# An antibody Fv against an XRE-family transcriptional regulator

The target, a Cytophagales transcriptional regulator with an XRE-family helix-turn-helix domain: MYIGSKLRKLRDQRRISTREIADKAGIAQSTYLDWEQDKTSPRLKNFAKLAEAFQLSPKELMDYLLDGKGEETLRS

The starting Fv: VH: QVQLVQSGAEVKKPGSSVKVSCKASGYNFTRYEMNWVRQAPGQGLEWMGWILLLFGWIYYNPKFKGRVTITADKSTSTAYMELSSLRSEDTAVYYCAREKFGYGMDYWGQGTTVTVSS VL: DIVMTQSPDSLAVSLGERATINCRSSQSLSYSNNNNYLEWYQQKPGQPPKLLIYKASNRFSGVPDRFSGSGSGTDFTLTISSLQAEDVAVYYCFHNNLFQPTFGGGTKVEIK

The site combines a hydrophobic patch (I3, L44, F47, M62, L66) with a charged helical stretch (K59, E60, D63). Initially, CDR-H2 covers much of the patch, while CDR-H3 and the VL loops meet the charges. Binder residues are marked VH or VL and numbered sequentially along each chain; unmarked residues are the target's.

Every structure here, and every judgment that binding rises, falls or holds, comes from computation rather than measurement.

## The charged helix and the hydrophobic patch

What's the verdict on VH E99->A, VH G102->P and VL N35->K?

Prediction: Unfavourable, with weaker binding. Alanine gives up the salt bridge from VH E99 to K59, and the proline only grazes D63. VL K35 trades a hydrogen bond with E60 for a salt bridge with D63, but the pose shifts and some packing on L44 and L66 disappears. The lost pairing with K59 is one plausible cause.

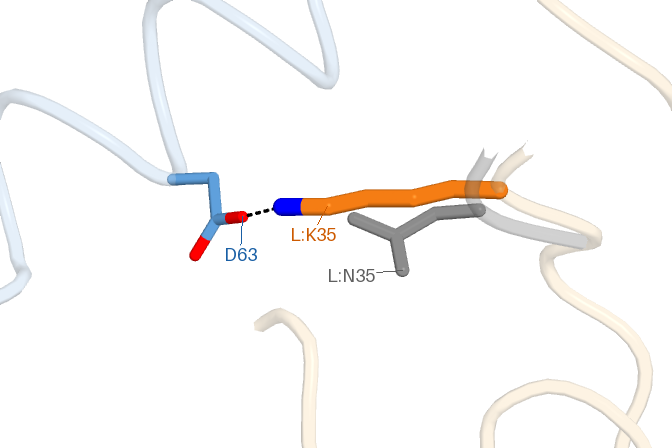
VL N35->K near D63, with the old binder laid onto the new pose, the old side chain gray, the new one orange and target residues blue. Only one of the repeated predictions is pictured each time, with dashes for its possible hydrogen bonds; the text goes by what most predictions agree on, which may be fewer bonds.

Is binding diminished in the design with VH Y32->F, VH L54->Y and VH K100->F?

Prediction: Yes, diminished. VH Y54 hydrogen-bonds to the backbone of M1 and Y2 but lacks the leucine's packing on L66. The phenylalanines replace residues with no steady contact, VH F32 brushing L74 and VH F100 resting on G70. These peripheral gains may not repay the loss at the patch.

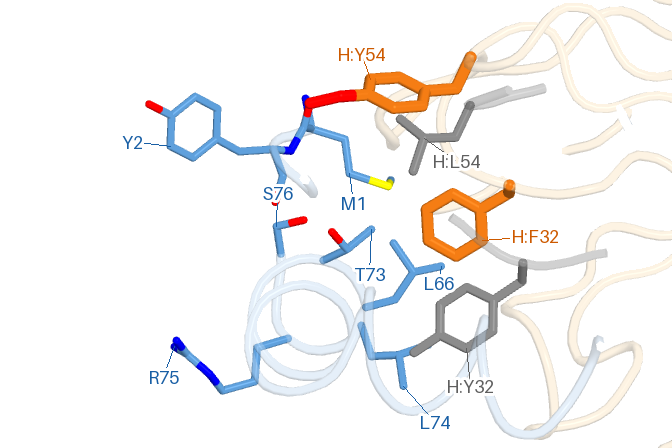
VH L54->Y and VH Y32->F, with M1, Y2, L66 and L74.

Would VH F55->I be a step backward?

Prediction: Yes, binding worsens. The phenylalanine lies against M1 and I3, whereas isoleucine leaves both and settles on M62. The smaller, branched side chain probably cannot cover this end of the patch.

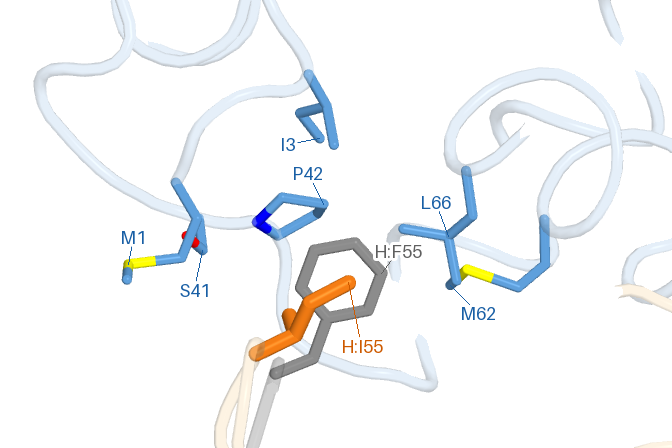
VH F55->I, with M1, I3 and M62.

Does the design with VH E99->D and VH F101->Y bind more tightly than the current lead?

Prediction: Yes, more tightly, and it becomes the lead. The shorter acid keeps the salt bridge to K59. Tyrosine retains the ring's packing on M62 and L66, though not on D63, which gains a hydrogen bond from VL Y37. Neither mutation can be credited alone.

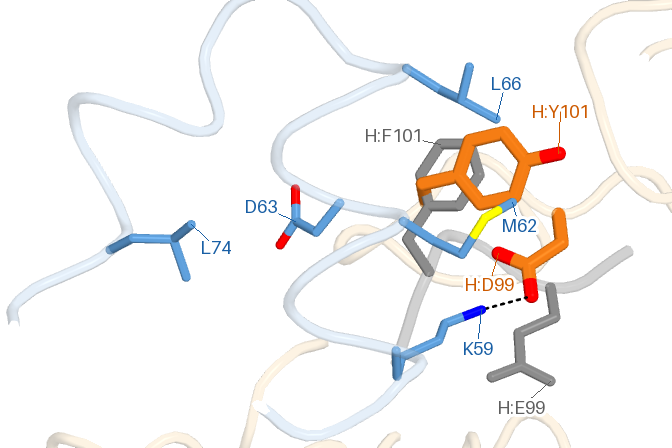
VH F101->Y and VH E99->D, with K59, M62, D63 and L66.

What's the verdict on VH E33->Q?

Prediction: Favourable: binding improves, and the mutation is kept. VH E33 began in a salt bridge with K59 but only skims it in the current lead, and glutamine makes no steady contact. The contacts do not explain the gain; shedding a poorly paired charge may reduce the cost of excluding water.

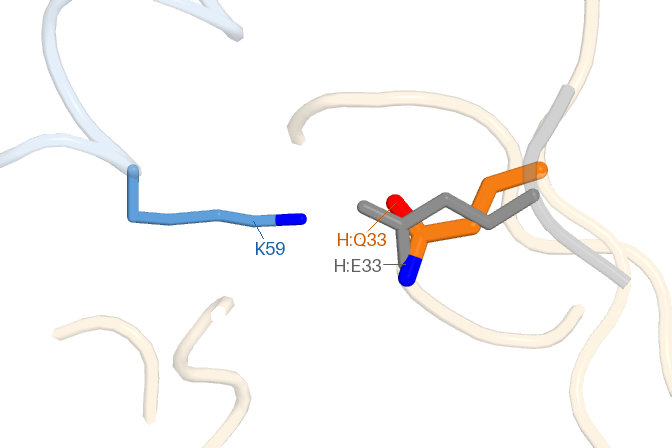
VH E33->Q beside K59.

Is binding diminished by VH F55->W, VH Y101->R and VL Y31->W?

Prediction: Yes, it is weaker. VH W55 extends its packing to F47 and L65, and VL W31 exchanges E60 for L56 and P58. VH R101 hydrogen-bonds to the L66 backbone but leaves M62, while D63 loses its bonds to VL Y37 and VL K55. Those losses may outweigh the larger rings' reach.

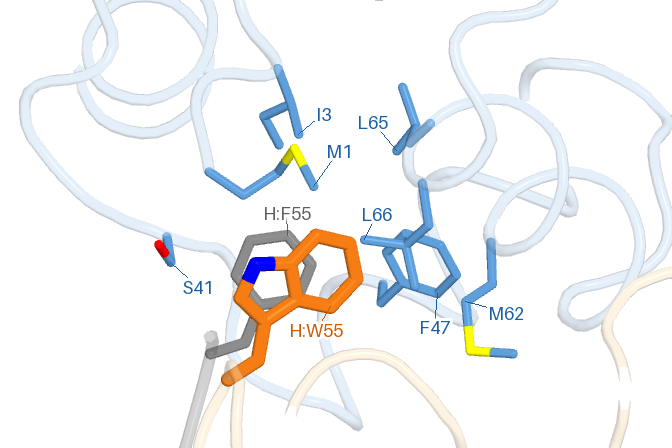
VH F55->W, with I3, S41, F47, L65 and L66.

## The rim and CDR-H3

Would VH I58->V, VL N35->A and VL N97->D be a step backward?

Prediction: No, a step forward, and all three carry over. VH V58 loses a faint touch on L44, VL A35 grazes E60 as the asparagine did, and VL D97 just reaches K59, whose positive charge may suit it. Elsewhere, D63 gains packing from VH Y101 and a hydrogen bond from the VH G102 backbone, but loses its salt bridge to VL K55. The benefit may be indirect.

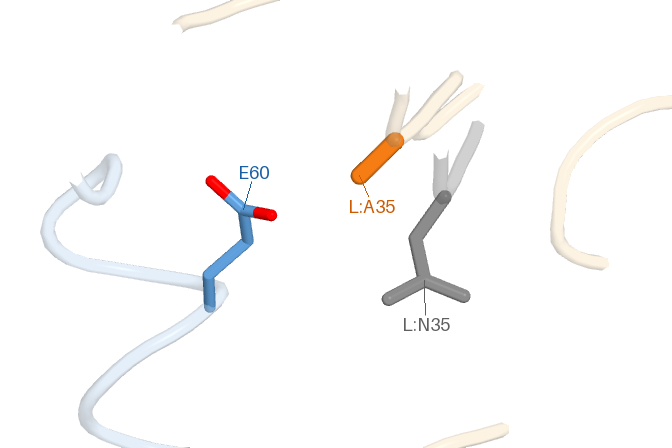
VL N35->A beside E60.

Does the design with VH D99->N, VH Y101->K and VL Y31->F bind more tightly than the current lead?

Prediction: No, less tightly. Neutral asparagine cannot keep the salt bridge to K59, and lysine holds only L66 where tyrosine also covered M62 and D63. VL F31 adds packing on Q55, apparently too little to offset these central losses.

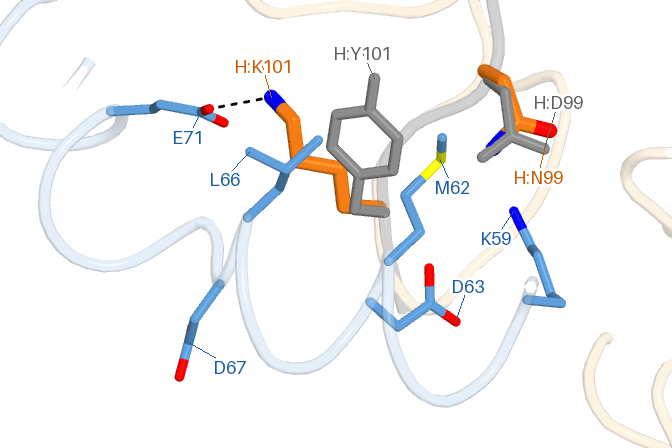
VH Y101->K and VH D99->N, with K59, M62, D63 and L66.

What's the verdict on VH K100->R and VH G102->T?

Prediction: Neutral, with binding about the same, so the lead stays. Arginine forms a salt bridge with D67 where lysine had no steady partner. Threonine packs along K59, E60 and D63 and maintains a hydrogen bond to D63. However, the pose shifts and VH R31 loses its salt bridge to E71, perhaps cancelling the gains.

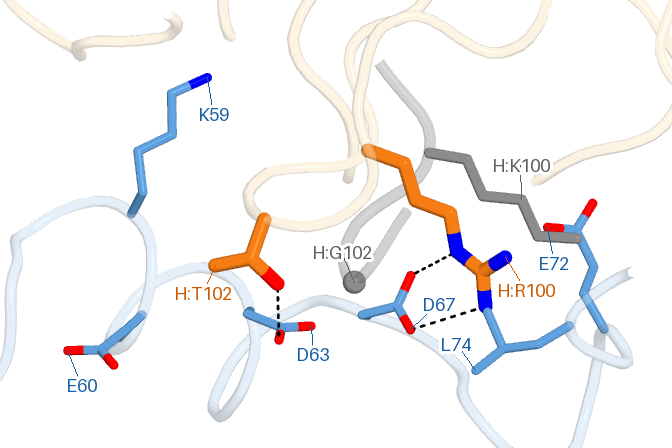
VH K100->R and VH G102->T, with K59, E60, D63 and D67.

Is binding diminished in the design with VH Q33->L, VH M34->I and VH Y101->F?

Prediction: Yes, diminished. Neither VH L33 nor VH I34 makes steady contact, and phenylalanine keeps M62 and L66 but lets go of D63. The pose moves, breaking the salt bridges from VH D99 to K59 and from VH R31 to E71. Which mutation is responsible remains unclear.

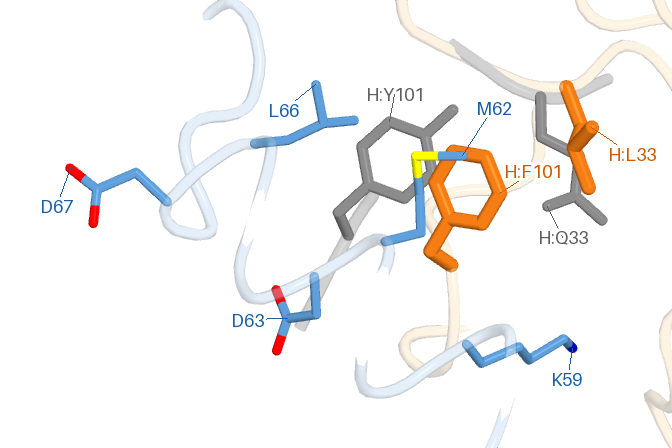
VH Y101->F and VH Q33->L, with K59, M62, D63 and L66.

## Contacts across the VH and VL loops

Would VH R31->K, VH W57->Y and VL Y37->H be a step backward?

Prediction: Yes, binding worsens. In a shifted pose, VH K31 retains a hydrogen bond to the L66 backbone but loses D67 and E71. VH Y57 still bonds to the P42 backbone, yet no longer packs on P42 or F47, probably because its ring is smaller. VL H37 bonds to S57 instead of D63.

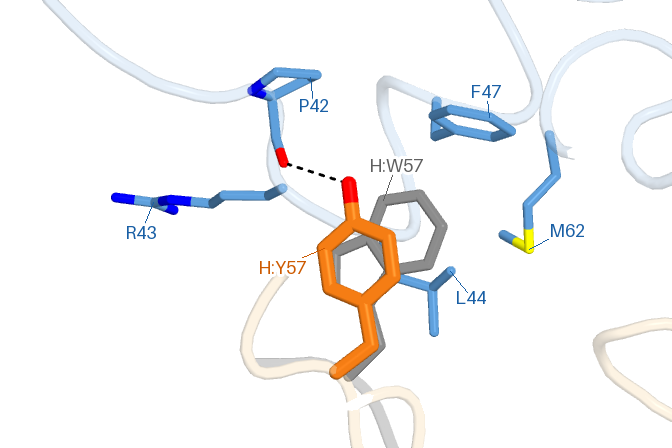
VH W57->Y, with P42, R43, L44, F47 and M62.

Does VH K100->R alone give tighter binding than the current lead?

Prediction: No, about as tight. Unlike lysine, arginine reaches the G68 backbone and pairs with E72. The salt bridge between VH R31 and E71 disappears, so one surface pairing seems merely to replace another.

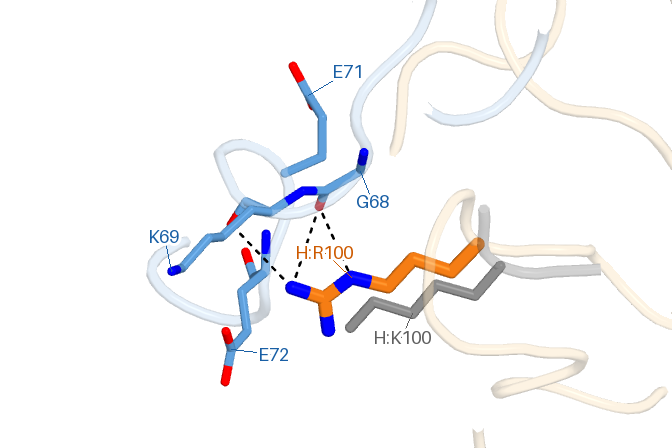
VH K100->R, with G68, E71 and E72.

What's the verdict on VL L98->I?

Prediction: Neutral, with binding essentially unchanged. Isoleucine keeps the packing on P58, K59 and M62 and loses only F47. Either aliphatic shape appears to fit.

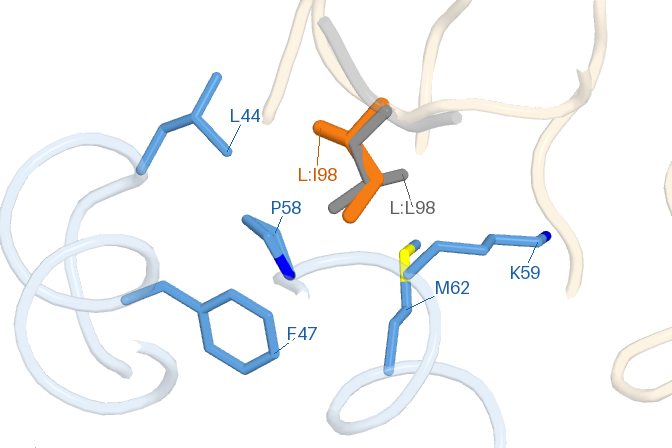
VL L98->I, with F47, P58, K59 and M62.

Is binding diminished by VH G102->T with VL Y37->H?

Prediction: No, it is roughly undiminished. Histidine again gives up E60 and D63 and bonds to S57. Threonine packs on both acids and hydrogen-bonds to D63, possibly covering for the missing tyrosine.

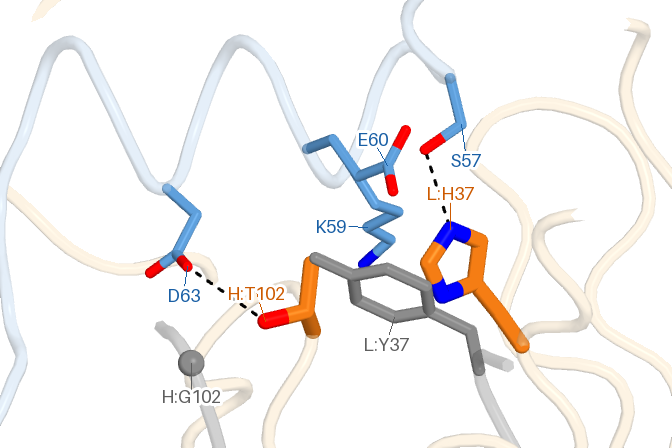
VL Y37->H and VH G102->T, with S57, K59, E60 and D63.

Would VH T30->V with VH K100->R be a step backward?

Prediction: No, more like standing still. Neither threonine nor valine makes steady contact from VH position 30. Arginine once more engages G68 and E72 while VH R31 loses its salt bridge to E71, the same apparently even trade.

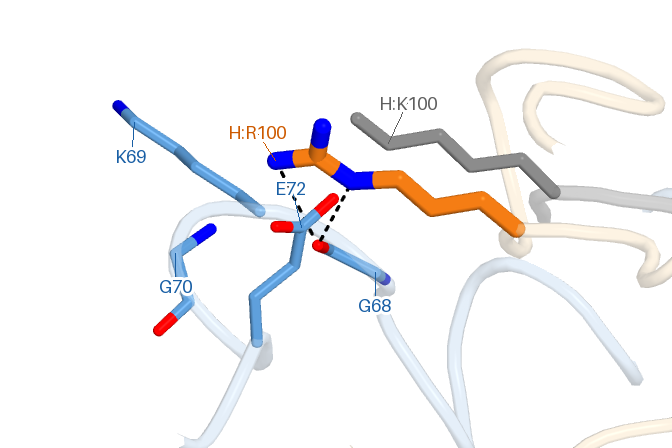
VH K100->R, with G68 and E72.

Does the VH D99->R design bind more tightly than the current lead?

Prediction: No, less tightly. Aspartate pairs with K59 despite lying near the negative D63, whereas arginine places a positive charge beside that lysine. Repulsion in place of attraction is the likely cause.

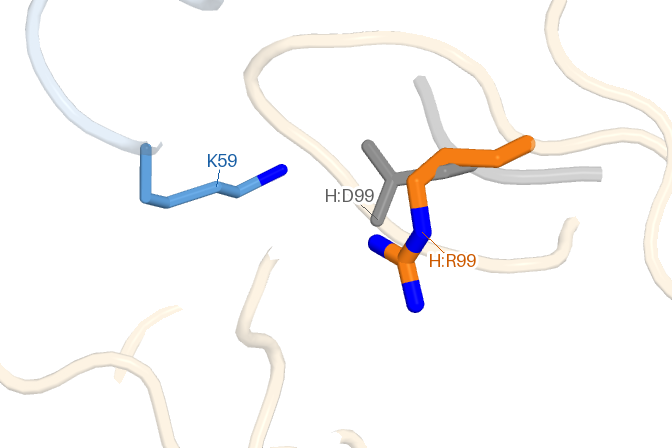
VH D99->R beside K59.

## What the target wants

The best design carries VH E33->Q, I58->V, E99->D and F101->Y, plus VL N35->A and N97->D. It is predicted to bind far better than the starting Fv, with a confidently modelled interface.

Its sequence: VH: QVQLVQSGAEVKKPGSSVKVSCKASGYNFTRYQMNWVRQAPGQGLEWMGWILLLFGWVYYNPKFKGRVTITADKSTSTAYMELSSLRSEDTAVYYCARDKYGYGMDYWGQGTTVTVSS VL: DIVMTQSPDSLAVSLGERATINCRSSQSLSYSNNANYLEWYQQKPGQPPKLLIYKASNRFSGVPDRFSGSGSGTDFTLTISSLQAEDVAVYYCFHNDLFQPTFGGGTKVEIK

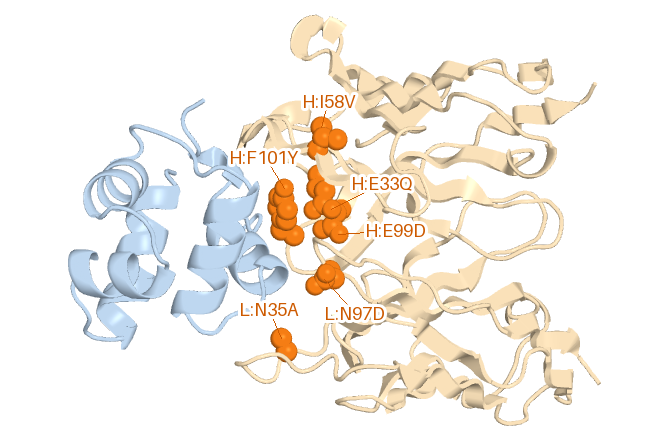
The whole final complex, with the target pale blue, the binder pale orange and side chains that differ from the start as orange spheres.

For the hydrophobic patch, the predictions favor aromatic and aliphatic cover: VH F55 on I3, VH W57 on L44, F47 and M62, VH L54 on L66, and VH Y101 on M62 and L66. VL F99 adds packing on L44 and A48, and VL position 98 accepts leucine or isoleucine.

Along the charged helix, they favor an acid at VH position 99 facing K59, neutral glutamine at VH position 33, and hydrogen-bond donors for D63, supplied by VL Y37 and the VH G102 backbone. At the edge, VH R31 holds L66, D67 and E71, while extra reach from VH position 100 brings no predicted gain.

The predictions argue against arginine at VH position 99 and isoleucine at VH position 55. Removing the VH D99 charge, shrinking VH W57 or placing a basic residue at VH position 101 also looks risky, though these changes appear only in combinations.